User: The target is a pyridoxamine 5'-phosphate oxidase N-terminal domain-containing protein from Micrococcales.

Target sequence: MSDLLALGDVHFILLTTYRKNGEGVGTPVWVARDGDSLVVFTPSGTAKLKRLRHTSRVEVVECGRRGKVADGAVPVQATASIETDQGSVENVAALLKAKYGLEFRLFMAVESVASFVRRKPKAPRVAIRITAA

Starting nanobody, numbered sequentially: EVQLVESGGGLVQPGGSLTLSCAASGFTSNNLVMAWYRQAPGKKRELVAGIFGTVYTLYMDSVKGRFTISRDNAKNSVYLQMNSLRAEDTAVYYCARLEFYDSAYLLDNDSWGQGTLVTVSS

Advisor: All structures and binding outcomes here are computer predictions, not measurements.

User: The first trial is L106D/L107Q, in CDR3. Binder L106 lies against target L106 and F107, and binder L107 against target F12 and R65. What is the expected effect on binding?

Advisor: It is expected to diminish greatly. The model cannot place this binder reliably, so its contacts are unknown. Polar side chains may suit this largely hydrophobic surface poorly.

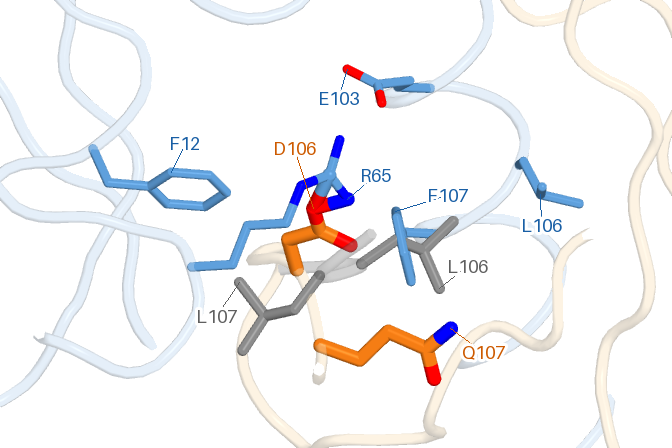
L106D/L107Q near target F12, R65, L106 and F107, with old side chains gray, new ones orange and target residues blue. Only one of the repeated predictions is pictured each time, with dashes for its possible hydrogen bonds; the text goes by what most predictions agree on, which may be fewer bonds.

User: Binder Y105 touches target V29, W30 and F107. Is Y105M likely to be harmful?

Advisor: No, it is predicted to help greatly, and becomes the running best. M105 nestles among target W30, E103, L106 and F107. Binder D102 now reaches target P43, and binder S103 meets target V29 and forms a backbone hydrogen bond with W30. Binder L106 leaves target L106 and F107, and binder E99 loses its salt bridge to target R65. The slimmer, flexible methionine probably lets CDR3 settle differently.

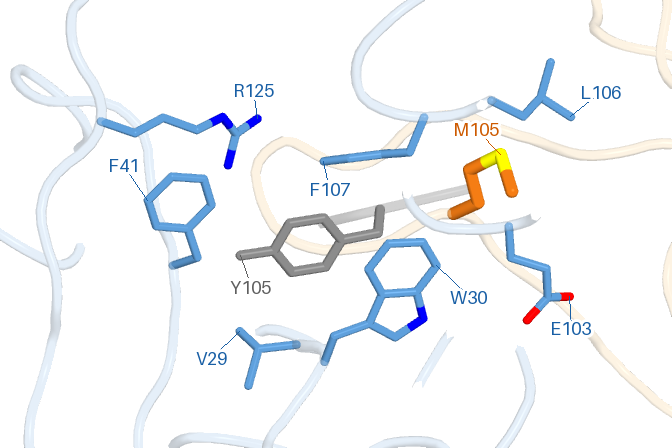
Y105M among target V29, W30, E103, L106 and F107.

User: With M105 carried forward, binder A104 touches target F12, V29 and W30, while binder L106 only grazes target F12 and R66. Is A104N/L106F a gain, loss or wash?

Advisor: A large predicted loss. N104 sits by target T42 and P43, hydrogen-bonding to the F41 backbone, and F106 meets target L106 and F107. Binder D102 and S103 lose their newly gained contacts, suggesting a displaced loop, though either replacement could be responsible.

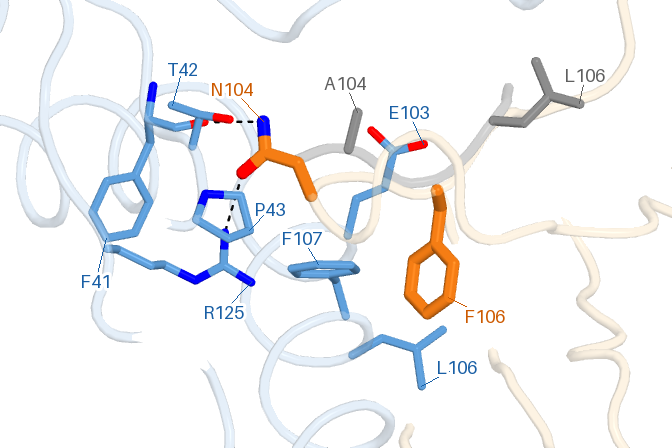
A104N/L106F near target F41, T42, P43, L106 and F107, with the old binder overlaid on the new pose.

User: M105G/L106F removes the methionine lying against target W30, E103, L106 and F107, and enlarges the leucine skimming target F12 and R66. How should binding respond?

Advisor: It is expected to fall sharply. G105 hardly reaches target W30 and F107, and binder S103 loses its hydrogen bond to target T42. F106 contacts target L106, F107 and V110, but apparently cannot make up for the missing methionine.

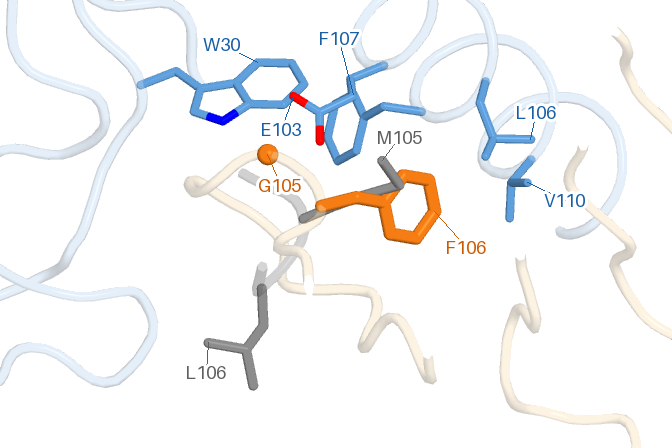
M105G/L106F near target W30, L106, F107 and V110, with the old binder overlaid on the new pose.

User: Binder Y56, in CDR2, covers target A109 and V113. Binder S103 touches target V29 and hydrogen-bonds to W30, F41, T42 and K48. Is Y56V/S103E likely to hurt?

Advisor: Yes, predicted binding weakens. V56 keeps only target V113, and the pose shifts, with the new glutamate forming a salt bridge to target R118 and a backbone hydrogen bond to R125. Losing the serine's network may contribute.

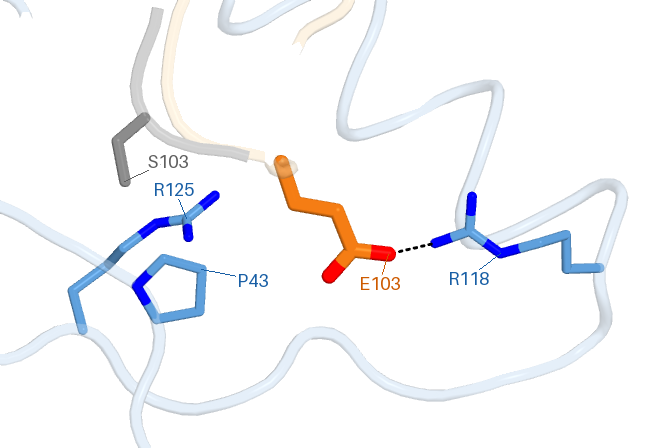
S103E near target P43, R118 and R125, with the old binder overlaid on the new pose.

User: And Y56V alone, replacing the ring over target A109 and V113: gain, loss or wash?

Advisor: A predicted loss. Valine again touches target V113 but not A109, and a new salt bridge from binder D110 to target R66 does not compensate. The tyrosine's reach along this helix seems to matter.

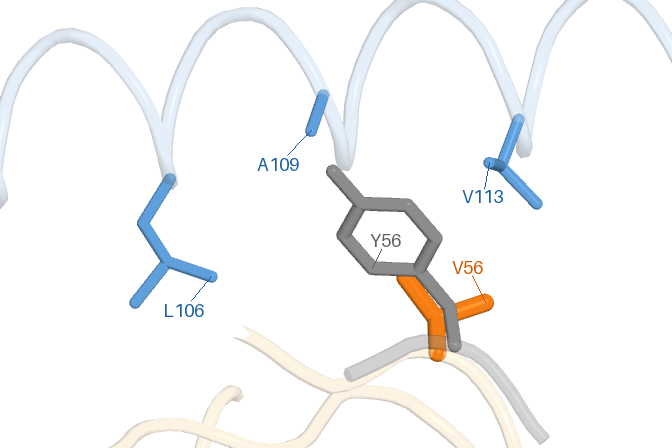
Y56V beside target L106, A109 and V113.

User: Binder D108, in CDR3, has no consistent target contact. What is expected of D108Y?

Advisor: Essentially no effect on predicted binding, so it is not kept. Y108 makes a backbone hydrogen bond to target R66, which also pairs with binder D110. Target R65 gains contact with binder W112 but comes near the similarly charged binder R45. These changes may cancel.

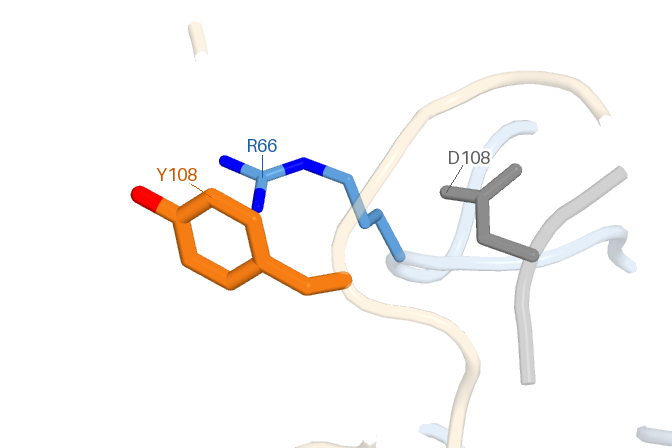
D108Y beside target R66, with the old binder overlaid on the new pose.

User: Binder F52, in CDR2, rests on target V110, V113 and A114, and binder A104 on target F12, V29 and W30. Is F52Y/A104N likely to be harmful?

Advisor: No, it is predicted to be neutral, and the running best stands. Y52 keeps the same helix contacts. N104 stays against target F12 and W30 and hydrogen-bonds to the P28 backbone, so asparagine seems tolerable in this arrangement.

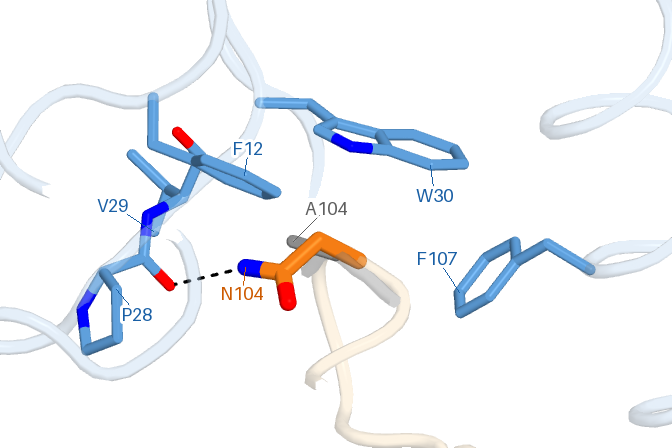
A104N among target F12, P28, V29 and W30.

User: M105G alone strips away the side chain touching target W30, E103, L106 and F107. Gain, loss or wash?

Advisor: A large predicted loss. Glycine merely brushes target W30 and F107, and binder D102 loses its salt bridge to target K48. This isolates the methionine, which probably both fills a hydrophobic space and steadies the loop.

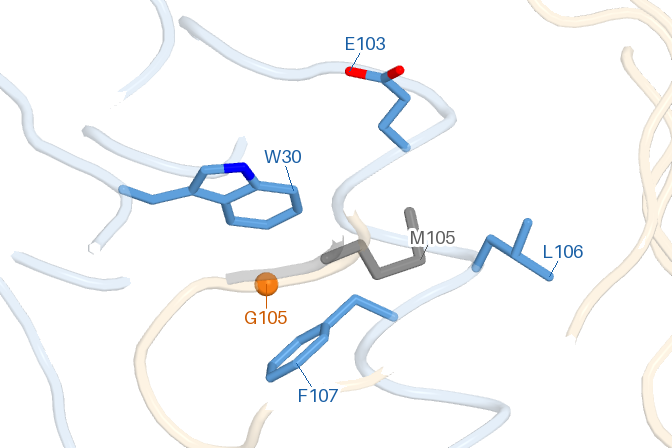
M105G near target W30, E103, L106 and F107.

User: Binder A104 sits against target F12, V29 and W30, while binder L107 now has no stable partner. What should A104N/L107I do?

Advisor: It is expected to diminish binding greatly. N104 retains only target V29, and I107 touches target R65. Leaving the two aromatic residues may be costly, though the contacts do not explain why asparagine sits differently here than alongside F52Y.

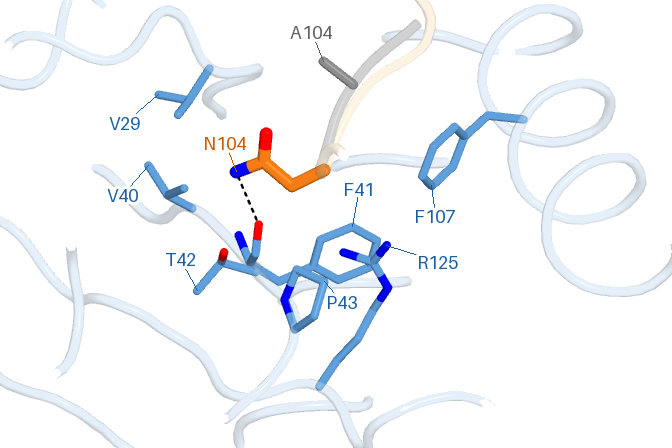
A104N near target V29, F41, T42 and P43, with the old binder overlaid on the new pose.

User: Binder D102 touches target P43 and T46, with a salt bridge to K48 and a backbone hydrogen bond to R125. Would D102E/A104Y, which also replaces the alanine by target F12, V29 and W30, be harmful?

Advisor: Yes, severely so in the prediction. E102 keeps all those partners except target P43, and Y104 adds target P28. However, binder S103 loses its backbone bond to target W30. The bulky ring may pry the loop away, but the replacements are not tested separately.

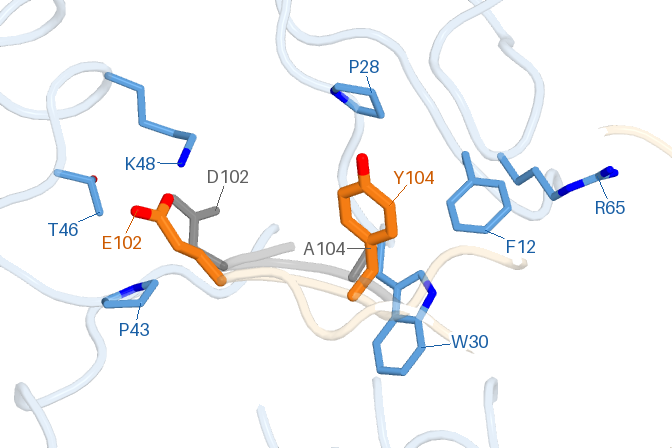
D102E/A104Y near target F12, P28, W30, T46 and K48.

User: D102P/S103E replaces the aspartate paired with target K48 and the serine bonded to target W30, F41, T42 and K48. Gain, loss or wash?

Advisor: A predicted loss. P102 keeps target P43 and R125 but gives up T46 and K48. The new glutamate takes over the salt bridge and still bonds to target W30 and T42, though not F41. The original compact polar pair probably fits better.

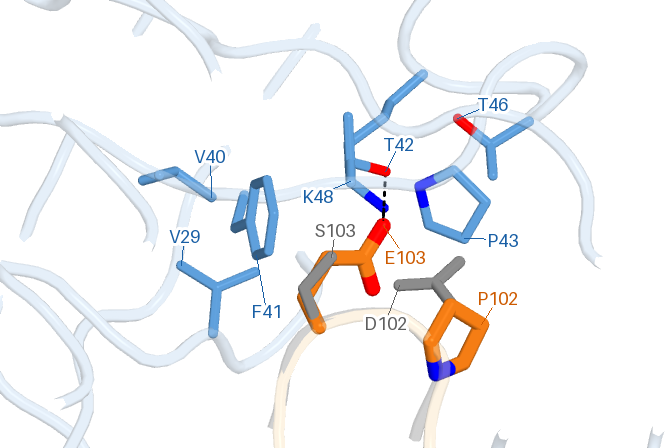
D102P/S103E among target V29, F41, T42, P43 and K48.

User: Binder L58, in CDR2, leans on target L102, R105 and L106. What is expected of L58D/S103G, which also removes the serine hydroxyl near target F41, T42 and K48?

Advisor: Binding is expected to diminish. D58 touches target L102 and forms a salt bridge with R105, but loses L106. G103 keeps only the backbone bond to target W30, and binder Y37 loses target E103. The new charge pair apparently cannot repay the lost packing and hydrogen bonds.

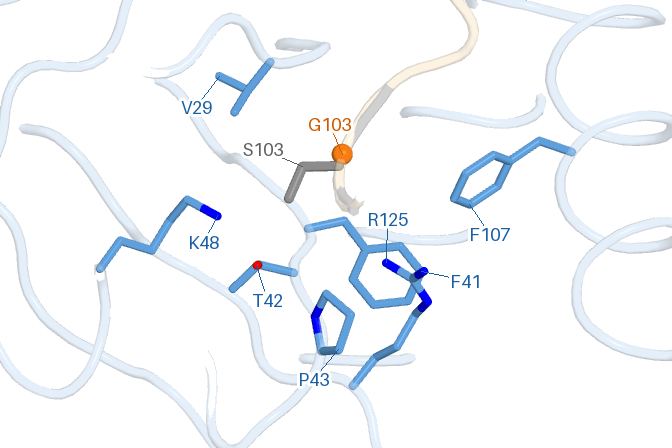
S103G near target V29, F41, T42 and K48.

User: Binder F52 contacts target V110, V113 and A114, and binder L106 scarcely reaches target F12 and R66. Is F52Y/L106F likely to hurt?

Advisor: No, it is predicted to help, and both replacements join M105 in the running best. Y52 keeps the same partners, while F106 lies against target F12, P28 and R65. In the earlier losing pairs, this ring faced the target helix around L106 and F107 instead. Its new placement may explain the gain and may depend on keeping binder A104 and M105, but neither replacement is isolated.

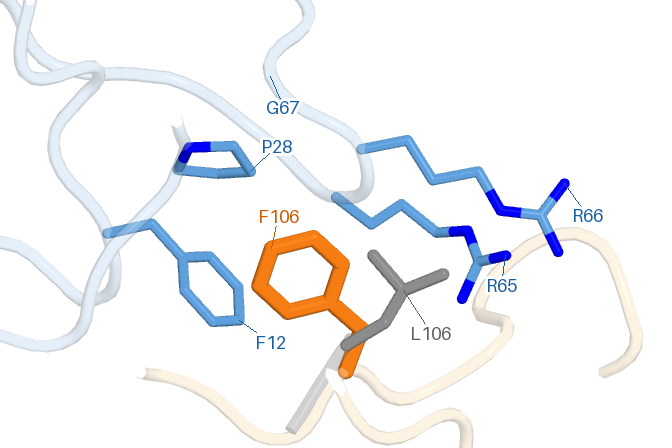
L106F beside target F12, P28, R65 and R66.

User: On that design, binder D102 still engages target P43, T46, K48 and R125, and binder A104 meets target F12, V29 and W30. Is D102P/A104N a gain, loss or wash?

Advisor: A predicted loss. P102 only skims target P43 and F107, and N104 trades the alanine's packing for a hydrogen bond to the target P28 backbone. Between them, binder S103 loses target V29, W30 and F41, suggesting that this stretch lifts away.

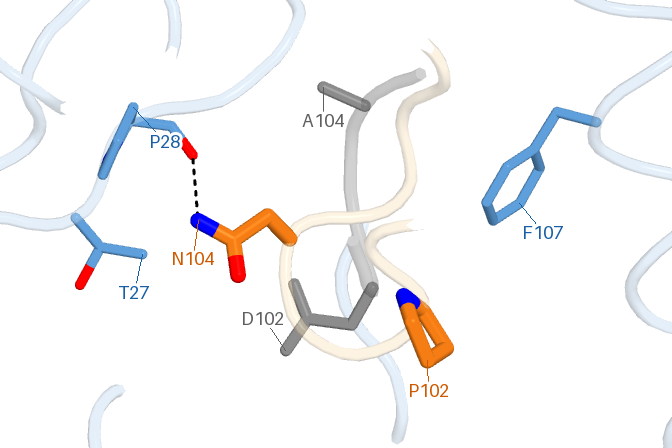
D102P/A104N near target T27, P28 and F107, with the old binder overlaid on the new pose.

User: Binder L98, in CDR3, makes only glancing contact with target L106. What is the expected effect of L98Y?

Advisor: Binding is expected to drop steeply. Y98 touches and hydrogen-bonds to target E103, but binder L47 loses target L106, and binder D61 loses its salt bridge to target R105. The larger ring may wedge the framework away from the helix.

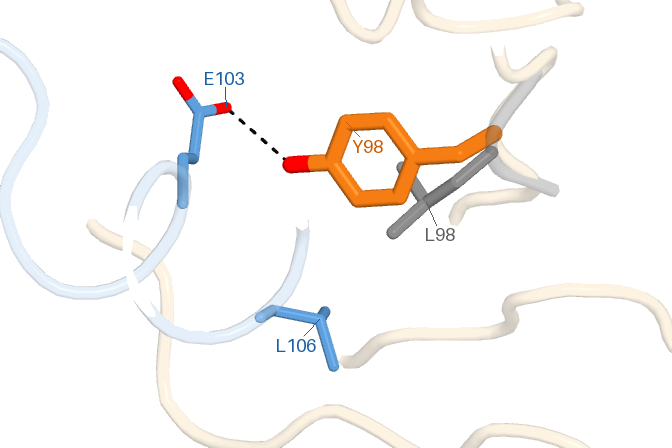
L98Y beside target E103 and L106.

User: Which design is best overall, and what does this target want from a binder?

Advisor: The best carries F52Y/Y105M/L106F and is predicted to bind far better than the start, with a confidently modelled interface.

Final sequence: EVQLVESGGGLVQPGGSLTLSCAASGFTSNNLVMAWYRQAPGKKRELVAGIYGTVYTLYMDSVKGRFTISRDNAKNSVYLQMNSLRAEDTAVYYCARLEFYDSAMFLDNDSWGQGTLVTVSS

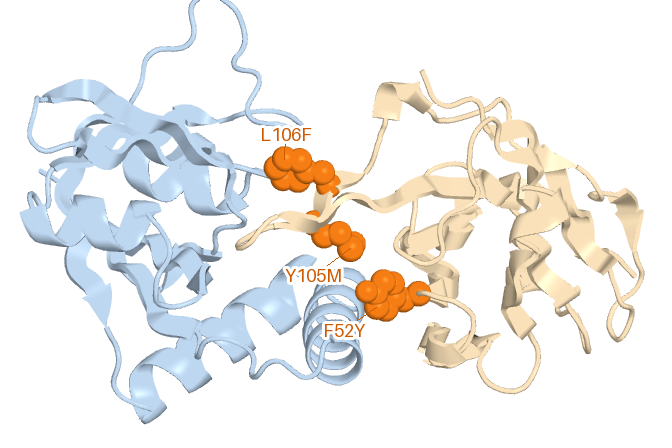
The final complex, with the target pale blue, the binder pale orange and the F52Y/Y105M/L106F side chains as orange spheres.

The predictions favor hydrophobic cover along the target helix from L102 to A114. The binder supplies it with aromatics at 52, 56 and 100 and aliphatic side chains at 33, 47 and 58. Binder Y37, D61 and E99 add polar links to target E103, R105 and R66 respectively, though no trial replaces them.

In CDR3, the clearest preference is methionine at 105, against target W30 and F107. Paired replacements also point, less certainly, to aspartate at 102 for target K48, serine at 103 for hydrogen bonds to target W30, F41 and T42, a small alanine at 104, and phenylalanine at 106 when it can reach target F12, P28 and R65.

The predictions disfavor glycine at binder position 105, valine at 56, tyrosine at 98 and the polar pair L106D/L107Q, as well as most combinations that enlarge 104. An added salt bridge or hydrogen bond is not expected to help when it costs helix packing or unseats CDR3.